# A nanobody against a Bacillales helix-turn-helix transcriptional regulator

The nanobody covered a largely helical surface of its target, a helix-turn-helix transcriptional regulator from Bacillales. A tyrosine-rich patch lay among acidic side chains, while another stretch of the chain presented a mixture of aliphatic, polar and charged residues.

Target sequence: MTTTDGEFLTLEEAAEQLGVSKSTLNTYIKQGLETVNISSQPQISKHTIELLKNPVECIRMQINFQEQYLRNQSPEERLSEINEKLSELQIKYNSSSFDEAFKDFNGDSMEDPYDYYLWRDLEEEKEEFDNRHY

Starting nanobody: QVQLQESGGGLVQAGGSLRLSCAASGSTSGIRFTTWYRQAPGKQREWVATMRYSGSIDYASSVEGRFTLSRDNAKNTVYLQMNSLKPEDTAVYYCNLNRRGLQYWGQGTQVTVSS

Computed backbone of the complex, before any changes:
Amino acid sequence: MTTTDGEFLTLEEAAEQLGVSKSTLNTYIKQGLETVNISSQPQISKHTIELLKNPVECIRMQINFQEQYLRNQSPEERLSEINEKLSELQIKYNSSSFDEAFKDFNGDSMEDPYDYYLWRDLEEEKEEFDNRHY
Amino acid sequence: QVQLQESGGGLVQAGGSLRLSCAASGSTSGIRFTTWYRQAPGKQREWVATMRYSGSIDYASSVEGRFTLSRDNAKNTVYLQMNSLKPEDTAVYYCNLNRRGLQYWGQGTQVTVSS
């Protein structure tokens, strides 16, 4: 059949060409990667896939997708994400609290104190939600 | 999309001063913390200072008292004022910006302190 399959890829085909899992591709779509419904199935243009294979364009598009996600995120969705990220950190450091996980923190001895600042910031943002007045 | 532009690096004599800038453009809502790192040739990247969303600042002990981090929210720019520079401060300085878990890096700016 001579349909438009040369112009568009199914999600499975797109994931294969990008070398990512379908789960990862669905994350991109949730974050704003454009799809076109063809015969009630979401598909992605070949042009978009070729751009994503370019490392510079892939990084630019990933940033753009995540910026749209941040812009559209509800406060309730953000709080849920904060709690999820805190759980990931608690597992990584085998600790239920920031103070316990980083009680011996010394920024001078760590090449990258990113997780320290991330966890601290997530806790502060969570407190901001708890302190709101109605 | 957030893009970072570092500037202000250069060659300076020991004891001198430089002011580095990290200007953010694009969608800058949601910035949670900004960090300066530096990397000298043949060494691992070193943390220098972090400014949190609240405006609180932490410095590495090697620069505390000599470096001052500040920001201009109207210009979406974070500044690193470096005073009393030493040859040991010679490095490429990188700005890193965290926007709700996303990291953005600048290209780096070279600081060279001659003895």

Numbering is sequential along each chain and follows no antibody scheme. Every structure and outcome here reflects a computational prediction of the interface, and none was measured at the bench.

At the start, binder Phe33 lay against target Tyr114, Tyr117, Leu118 and Asp121, with CDR2 also meeting Tyr117. The framework covered the target loop from Gly107 to Pro113, and CDR3 reached target Gln66, Glu67 and Leu70. Each design was made from the incumbent, the best binder up to that point, and compared with it.

## Design 1: Leu102Gly

Leu102Gly in CDR3 was predicted to destabilize the complex, and the starting nanobody remained the incumbent. The leucine had rested against target Gln66, whereas the glycine variant could not be placed reliably. Losing the side chain's nonpolar surface may explain this, perhaps together with greater freedom in the loop.

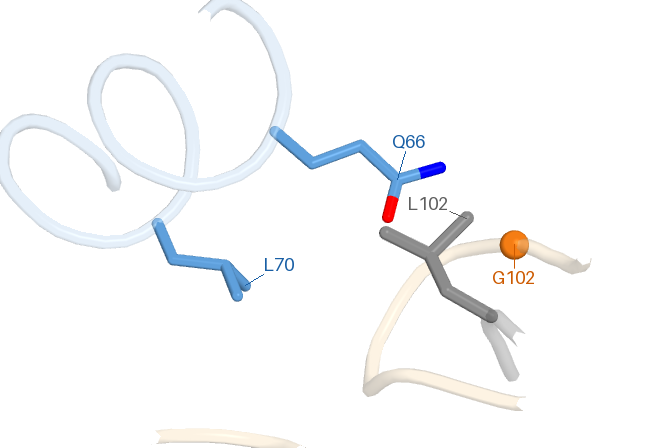
Leu102Gly with target Gln66 and Leu70, showing the old side chain in gray, the new residue in orange and the target's residues in blue. The close-ups each come from a single predicted structure, whose polar contacts are dashed; the text follows the consensus of the predictions, so the two can differ.

## Design 2: Arg32Lys

With Arg32Lys in CDR1, predicted binding was weaker, so arginine stayed. It had formed salt bridges with target Asp121, Glu125 and Glu128, and no dependable pose emerged with lysine. Since both residues are positive, the difference probably lay in arginine's longer reach and broad guanidinium group, which can engage several carboxylates at once.

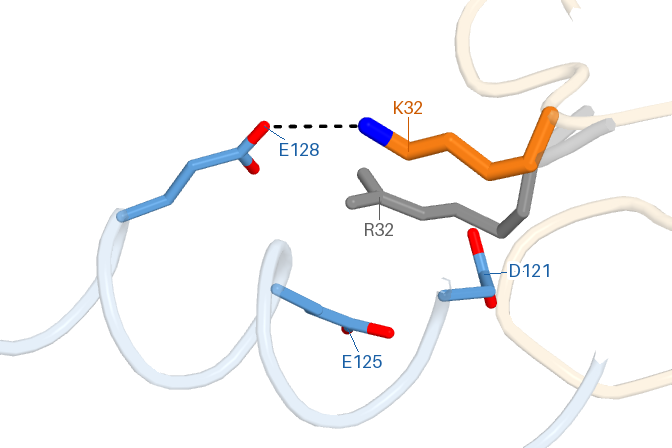
Arg32Lys with target Asp121, Glu125 and Glu128.

## Design 3: Gln103Arg

Gln103Arg in CDR3 was predicted to stabilize the complex, and this design became the incumbent. Glutamine had lain against target Tyr114. Arginine preserved that contact and added a salt bridge to target Asp112. Its long stem and charged tip appeared well suited to a site where an aromatic ring sat near an acid.

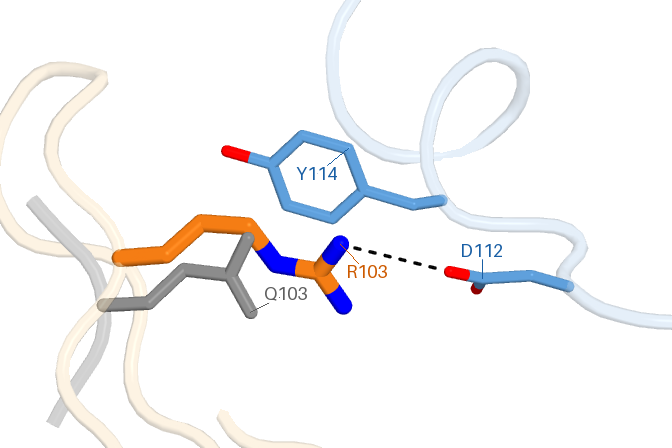
Gln103Arg with target Asp112 and Tyr114.

## Design 4: Arg52Leu

The CDR2 substitution Arg52Leu was expected to help and was carried forward. Arginine had contacted target Tyr117 and Arg120 and paired with Glu124, but its positive charge sat close to that of Arg120. Leucine kept the packing against Tyr117 and Arg120 without the charge. Relief of repulsion plausibly outweighed both the lost salt bridge and a lost contact between binder Arg100 and target Leu70.

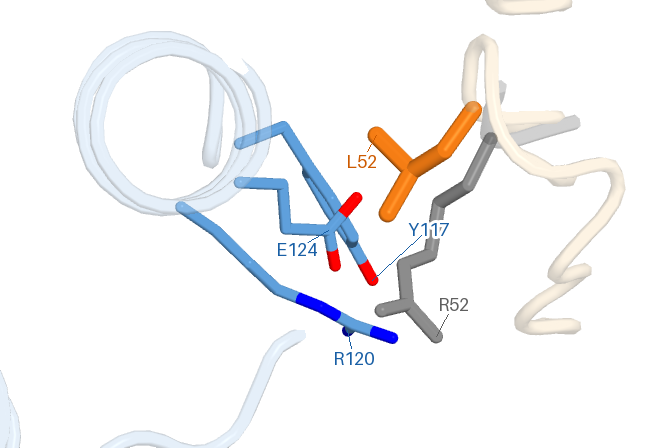
Arg52Leu with target Tyr117, Arg120 and Glu124.

## Design 5: Arg100Tyr

Arg100Tyr in CDR3 left predicted binding about the same, and the incumbent was retained. Arginine had hydrogen-bonded to target Gln73 while lying against the similarly charged Arg78. Tyrosine instead leaned on target Leu70 and Arg71. The new packing and the removal of repulsion may have roughly offset the contacts given up, which included binder Gln1 with target Ile63 and binder Ser27 with target Glu67.

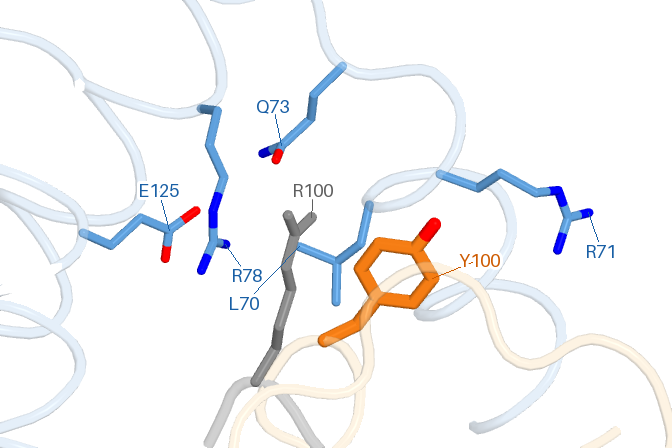
Arg100Tyr with target Leu70, Arg71, Gln73 and Arg78.

## Design 6: Ser27Arg

Ser27Arg in CDR1 was expected neither to help nor to hurt appreciably, and it was not kept. Serine had touched and hydrogen-bonded to target Glu67. Arginine made a salt bridge to the same glutamate but also approached target Arg71, so the added attraction may have been cancelled by repulsion.

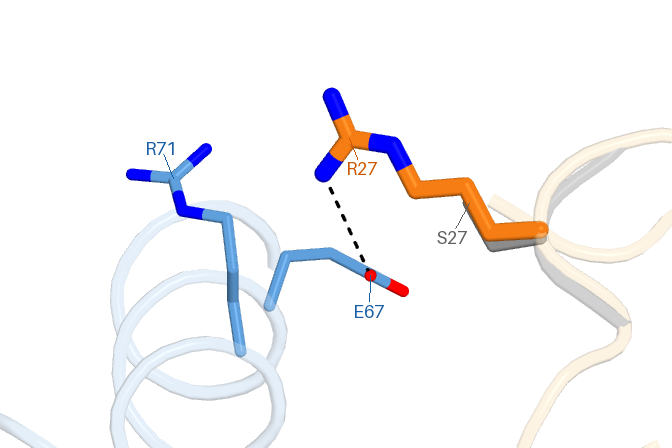
Ser27Arg with target Glu67 and Arg71, the old binder superimposed on the new pose.

## Design 7: Ser54Asn + Ser56Thr + Arg100Tyr + Gly101Ser

Ser54Asn + Ser56Thr + Arg100Tyr + Gly101Ser gave stronger predicted binding, and all four substitutions entered the incumbent. In CDR2, positions 54 and 56 only grazed target Glu124 and Arg120, respectively, both before and after. In CDR3, Tyr100 lay on target Leu70, giving up arginine's hydrogen bond to target Gln73 and its closeness to Arg78.

Where glycine had just brushed target Lys85 and Tyr114, binder Ser101 hydrogen-bonded to target Arg78 and rested against Lys85. Neutral side chains may have suited this basic patch. However, Arg100Tyr alone had made little difference and the others were not tried singly, so the gain could not be assigned to any one substitution.

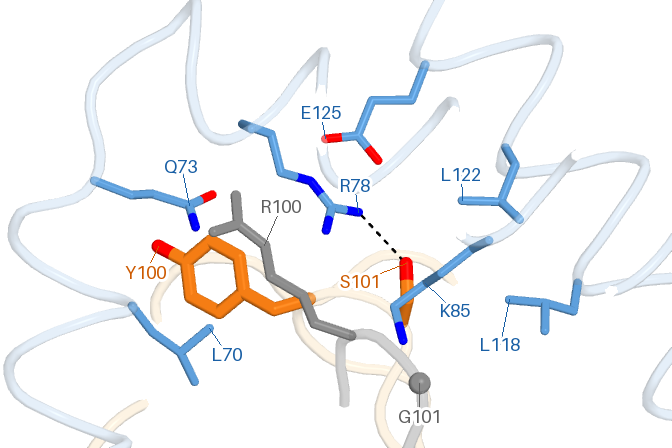
Arg100Tyr + Gly101Ser with target residues including Leu70, Gln73, Arg78 and Lys85.

## Design 8: Thr50Met

Thr50Met in CDR2 was predicted to destabilize the complex severely and was dropped. Threonine had sat against target Tyr117, and methionine reached Tyr114 as well. The nanobody shifted, however, and binder Gln1, Ser27 and Arg32 lost interactions with target Ile63, Glu67 and Glu125, respectively. The longer side chain probably could not fit without displacing other parts of the interface.

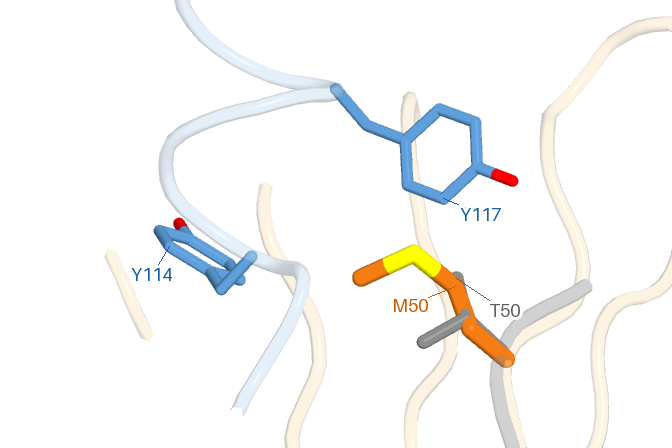
Thr50Met with target Tyr114 and Tyr117, the old binder superimposed on the new pose.

## Design 9: Leu102Ala

Shortening a CDR3 side chain with Leu102Ala weakened predicted binding, so leucine was kept. In this incumbent it made only glancing contact with target Gln66, Leu70 and Tyr114, and alanine still skimmed Gln66 and Tyr114. Binder Gln44 even gained a contact with target Glu111. These small changes did not explain the result, although it agreed with the earlier glycine substitution.

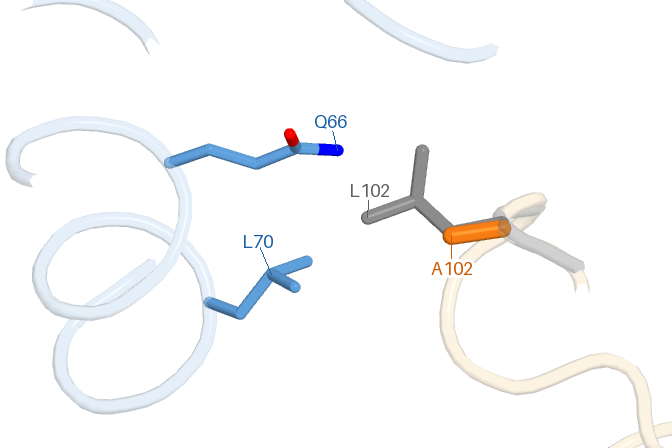
Leu102Ala with target Gln66 and Leu70.

## Design 10: Tyr100Val

Tyr100Val in CDR3 was expected to hurt badly, and the incumbent stood. Tyrosine had covered target Leu70, but with valine the nanobody's placement became uncertain. Hydrophobicity alone was apparently insufficient. A short, beta-branched side chain may have lacked the reach that tyrosine and arginine shared, or may have altered the loop's shape.

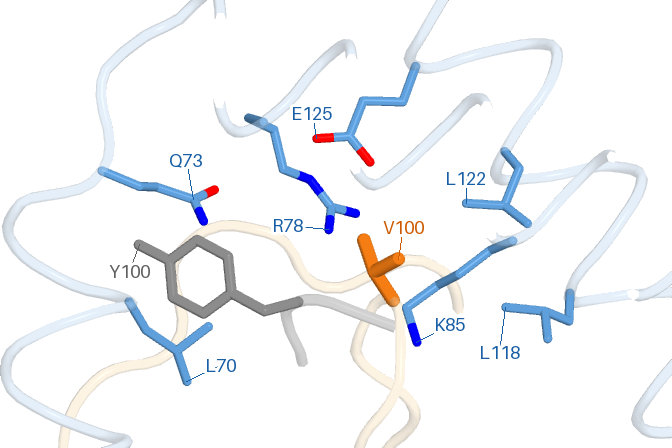
Tyr100Val overlaid on the earlier design's pose, with target residues including Leu70, Gln73 and Arg78.

## Design 11: Phe33Tyr + Leu52Ser + Tyr100Ala + Arg103Lys

For Phe33Tyr + Leu52Ser + Tyr100Ala + Arg103Lys, spanning all three CDRs, predicted binding was far weaker, and none was adopted. Binder Phe33 had occupied the patch around target Tyr114 and Tyr117, and binder Leu52 had met target Tyr117 and Arg120. In CDR3, Tyr100 had touched target Leu70, and Arg103 had engaged target Asp112 and Tyr114.

The variant had no trustworthy pose to compare. An added hydroxyl in a packed site, the two shortened side chains and lysine's different geometry were all possible causes, and this design could not separate them.

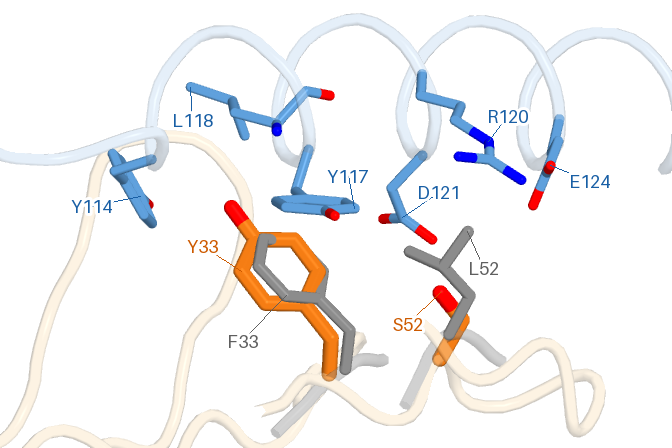
Phe33Tyr + Leu52Ser overlaid on the earlier design's pose, with target residues including Tyr114, Tyr117, Leu118 and Arg120.

## Design 12: Tyr53Asn + Asn54His + Ser101Asp + Arg103Phe

Together, Tyr53Asn + Asn54His + Ser101Asp + Arg103Phe were predicted to destabilize the complex greatly and were discarded. In CDR2, Tyr53 had rested on target Glu128, while Asn54 scarcely reached target Glu124. In CDR3, Ser101 had engaged target Arg78 and Lys85, and Arg103 had paired with target Asp112. Phenylalanine could not preserve that salt bridge, which made it one suspect, but the new arrangement was too uncertain to interpret.

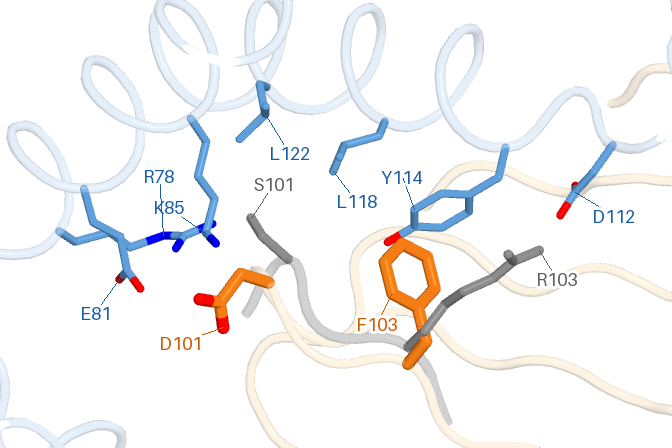
Ser101Asp + Arg103Phe overlaid on the earlier design's pose, with target residues including Arg78, Lys85, Asp112 and Tyr114.

## Design 13: Thr50Phe

Thr50Phe in CDR2 made predicted binding much weaker, and threonine again stayed. The small residue had fitted against target Tyr117, whereas phenylalanine yielded no convincing pose. Taken with the methionine result, this suggested that there was little spare room beside the target's tyrosine, even for another aromatic ring.

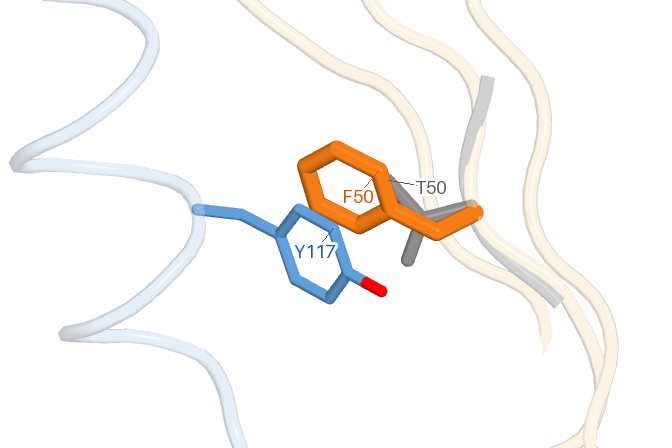
Thr50Phe overlaid on the earlier design's pose, with target Tyr117.

## Design 14: Tyr100Trp

Enlarging the CDR3 ring with Tyr100Trp was expected to hurt, so tyrosine was retained. Tryptophan kept the contact with target Leu70 and extended to Arg71 and Arg78, while binder Leu102 also settled against target Leu70. Elsewhere, binder Gln1 left target Ile63 and binder Ser27 lost its hydrogen bond to target Glu67. Accommodating the larger ring may have cost more than it gained, though those same losses had accompanied a neutral outcome in design 5.

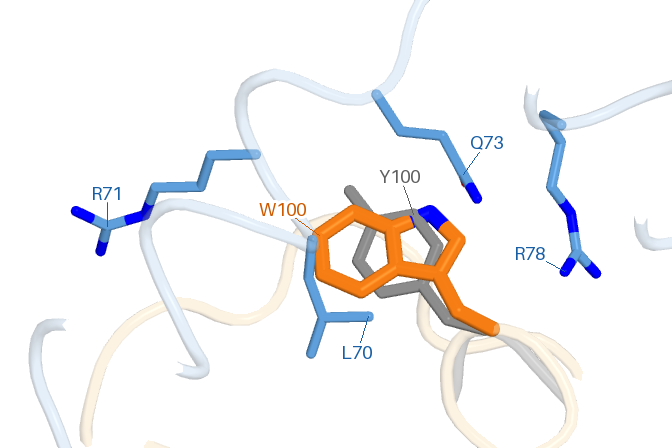
Tyr100Trp with target Leu70, Arg71, Gln73 and Arg78.

## Design 15: Asn98Gln + Arg99Leu + Tyr100Trp + Ser101Asp

With Asn98Gln + Arg99Leu + Tyr100Trp + Ser101Asp in CDR3, predicted binding was weaker, leaving the incumbent in place. Binder Gln98 preserved the hydrogen bond to target Tyr114, and binder Trp100 stayed on target Leu70. Leucine at 99 removed a like charge near target Arg71 but gave up the salt bridge to Glu67, instead touching Ile63 and making a backbone hydrogen bond to Gln66.

Binder Asp101 replaced serine's hydrogen bond to target Arg78 with a salt bridge, yet also approached the target's negative Glu81. The pose moved, and binder Arg32 lost its pairing with target Glu128. Since Tyr100Trp had been unfavorable alone, the contribution of the other substitutions remained unclear.

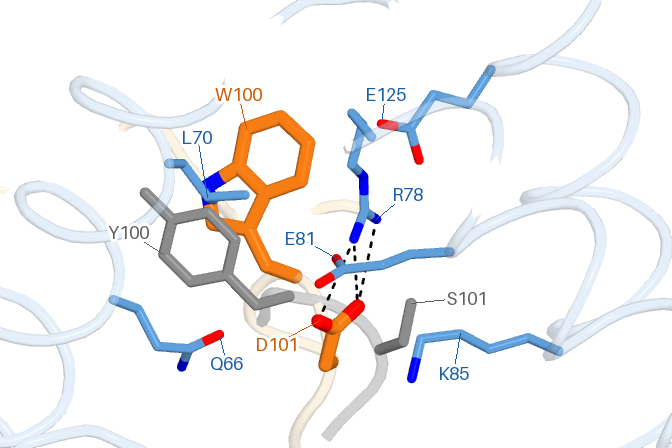
Tyr100Trp + Ser101Asp with target residues including Leu70, Arg78, Glu81 and Lys85, the old binder superimposed on the new pose.

## Design 16: Arg103Gln

Arg103Gln, which restored the starting CDR3 residue, was predicted to destabilize the complex sharply and was not kept. Arginine's salt bridge to target Asp112 and its packing against Tyr114 both disappeared, and glutamine found no consistent partner. The nanobody also moved, breaking the hydrogen bond from binder Ser27 to target Glu67. This reversal supported the reading of design 3, now in a different sequence background.

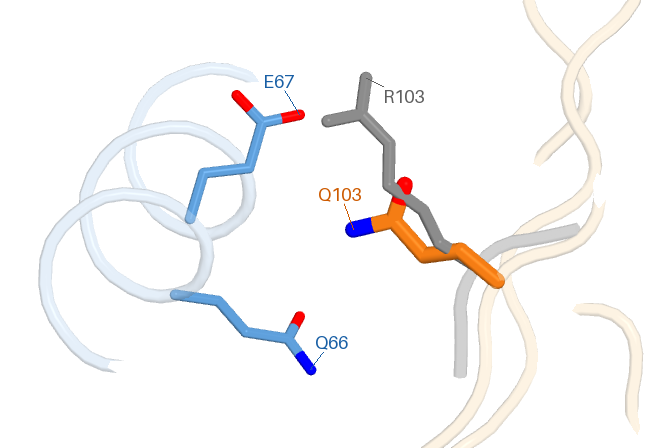
Arg103Gln with target Gln66 and Glu67, the old binder superimposed on the new pose.

## Design 17: Thr50Met + Tyr53Glu + Thr56Glu + Ser101Gln

The combination Thr50Met + Tyr53Glu + Thr56Glu + Ser101Gln was expected to hurt greatly and was set aside. In CDR2, Met50 spread beyond target Tyr117 to Pro113 and Tyr114. Neither new glutamate held a lasting contact, whereas binder Tyr53 had met target Glu128 and binder Thr56 had grazed target Arg120. In CDR3, Gln101 hydrogen-bonded to target Arg78 and Glu125 and lay against Leu118 and Leu122.

Despite these additions, the pose shifted and binder Arg32 lost interactions with target Glu125 and Glu128. Thr50Met alone had caused a large predicted loss, so it could have masked any benefit or harm from the rest.

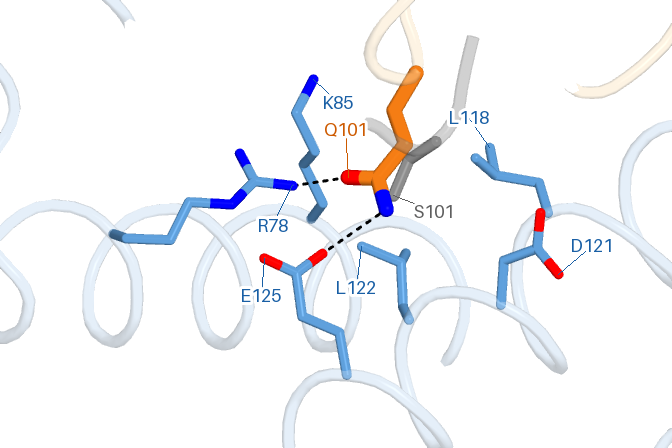
Ser101Gln with target residues including Arg78, Leu118, Leu122 and Glu125.

## Design 18: Arg103Tyr

After Arg103Tyr in CDR3, predicted binding was far weaker, and arginine remained. It had linked target Asp112 and Tyr114, while the tyrosine variant could not be positioned with confidence. A ring might in principle lie against target Tyr114, but like glutamine it offered no positive charge for target Asp112, a likely reason for the loss.

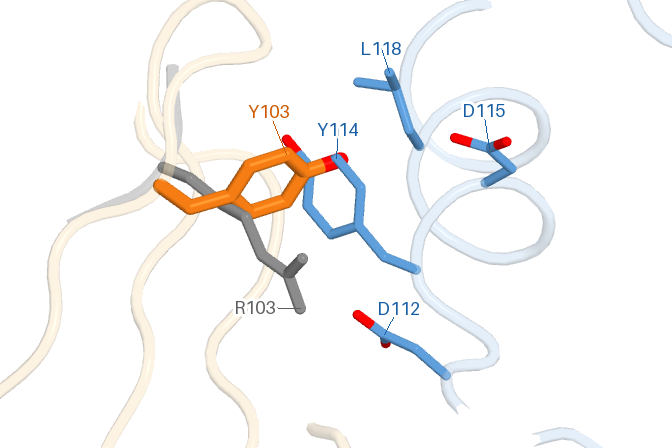
Arg103Tyr overlaid on the earlier design's pose, with target Asp112, Tyr114, Asp115 and Leu118.

## The final design

Design 7 was the best overall, carrying Arg52Leu + Ser54Asn + Ser56Thr + Arg100Tyr + Gly101Ser + Gln103Arg. Its predicted binding was far stronger than that of the starting nanobody, although confidence in the modelled interface was only moderate.

Final nanobody: QVQLQESGGGLVQAGGSLRLSCAASGSTSGIRFTTWYRQAPGKQREWVATMLYNGTIDYASSVEGRFTLSRDNAKNTVYLQMNSLKPEDTAVYYCNLNRYSLRYWGQGTQVTVSS

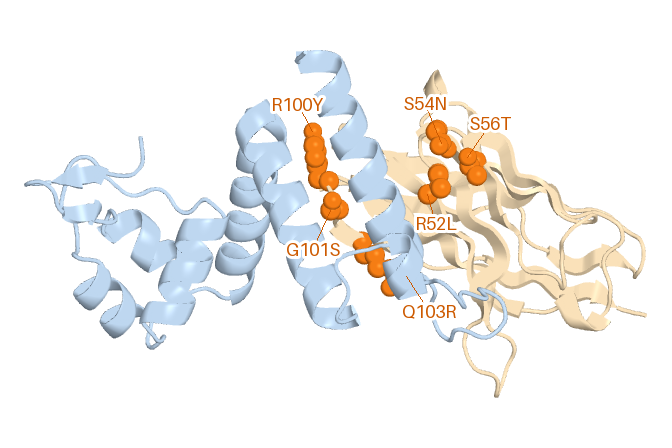
The whole final complex, with the target in pale blue, the binder in pale orange and side chains that differ from the start as orange spheres.

## What this target wants from a binder

The modelled interface centered on target Tyr114 and Tyr117, surrounded by binder Phe33, Trp47, Thr50, Leu52 and Arg103, with hydrogen bonds from binder Asp58 and Asn98. Framework Tyr37 and Ser61 held target Asp112 and Asp108. Of these binder positions, only 50, 52 and 103 were varied singly.

The predictions favored arginine at binder positions 32 and 103, facing the target's acidic helix and Asp112, respectively. Near the target's own arginines, positive charge offered no advantage: leucine was preferred at binder position 52, and serine did about as well as arginine at 27. They also favored a compact threonine at 50 and leucine at 102. Tyrosine at 100 and serine at 101 were favored as part of a group of substitutions.

The changes to avoid, according to the predictions, were extra bulk at binder position 50, lysine at 32, valine or tryptophan at 100, truncation at 102 and neutral replacements at 103. Extra local contacts were a poor guide when they came with a shifted pose and losses elsewhere in the interface.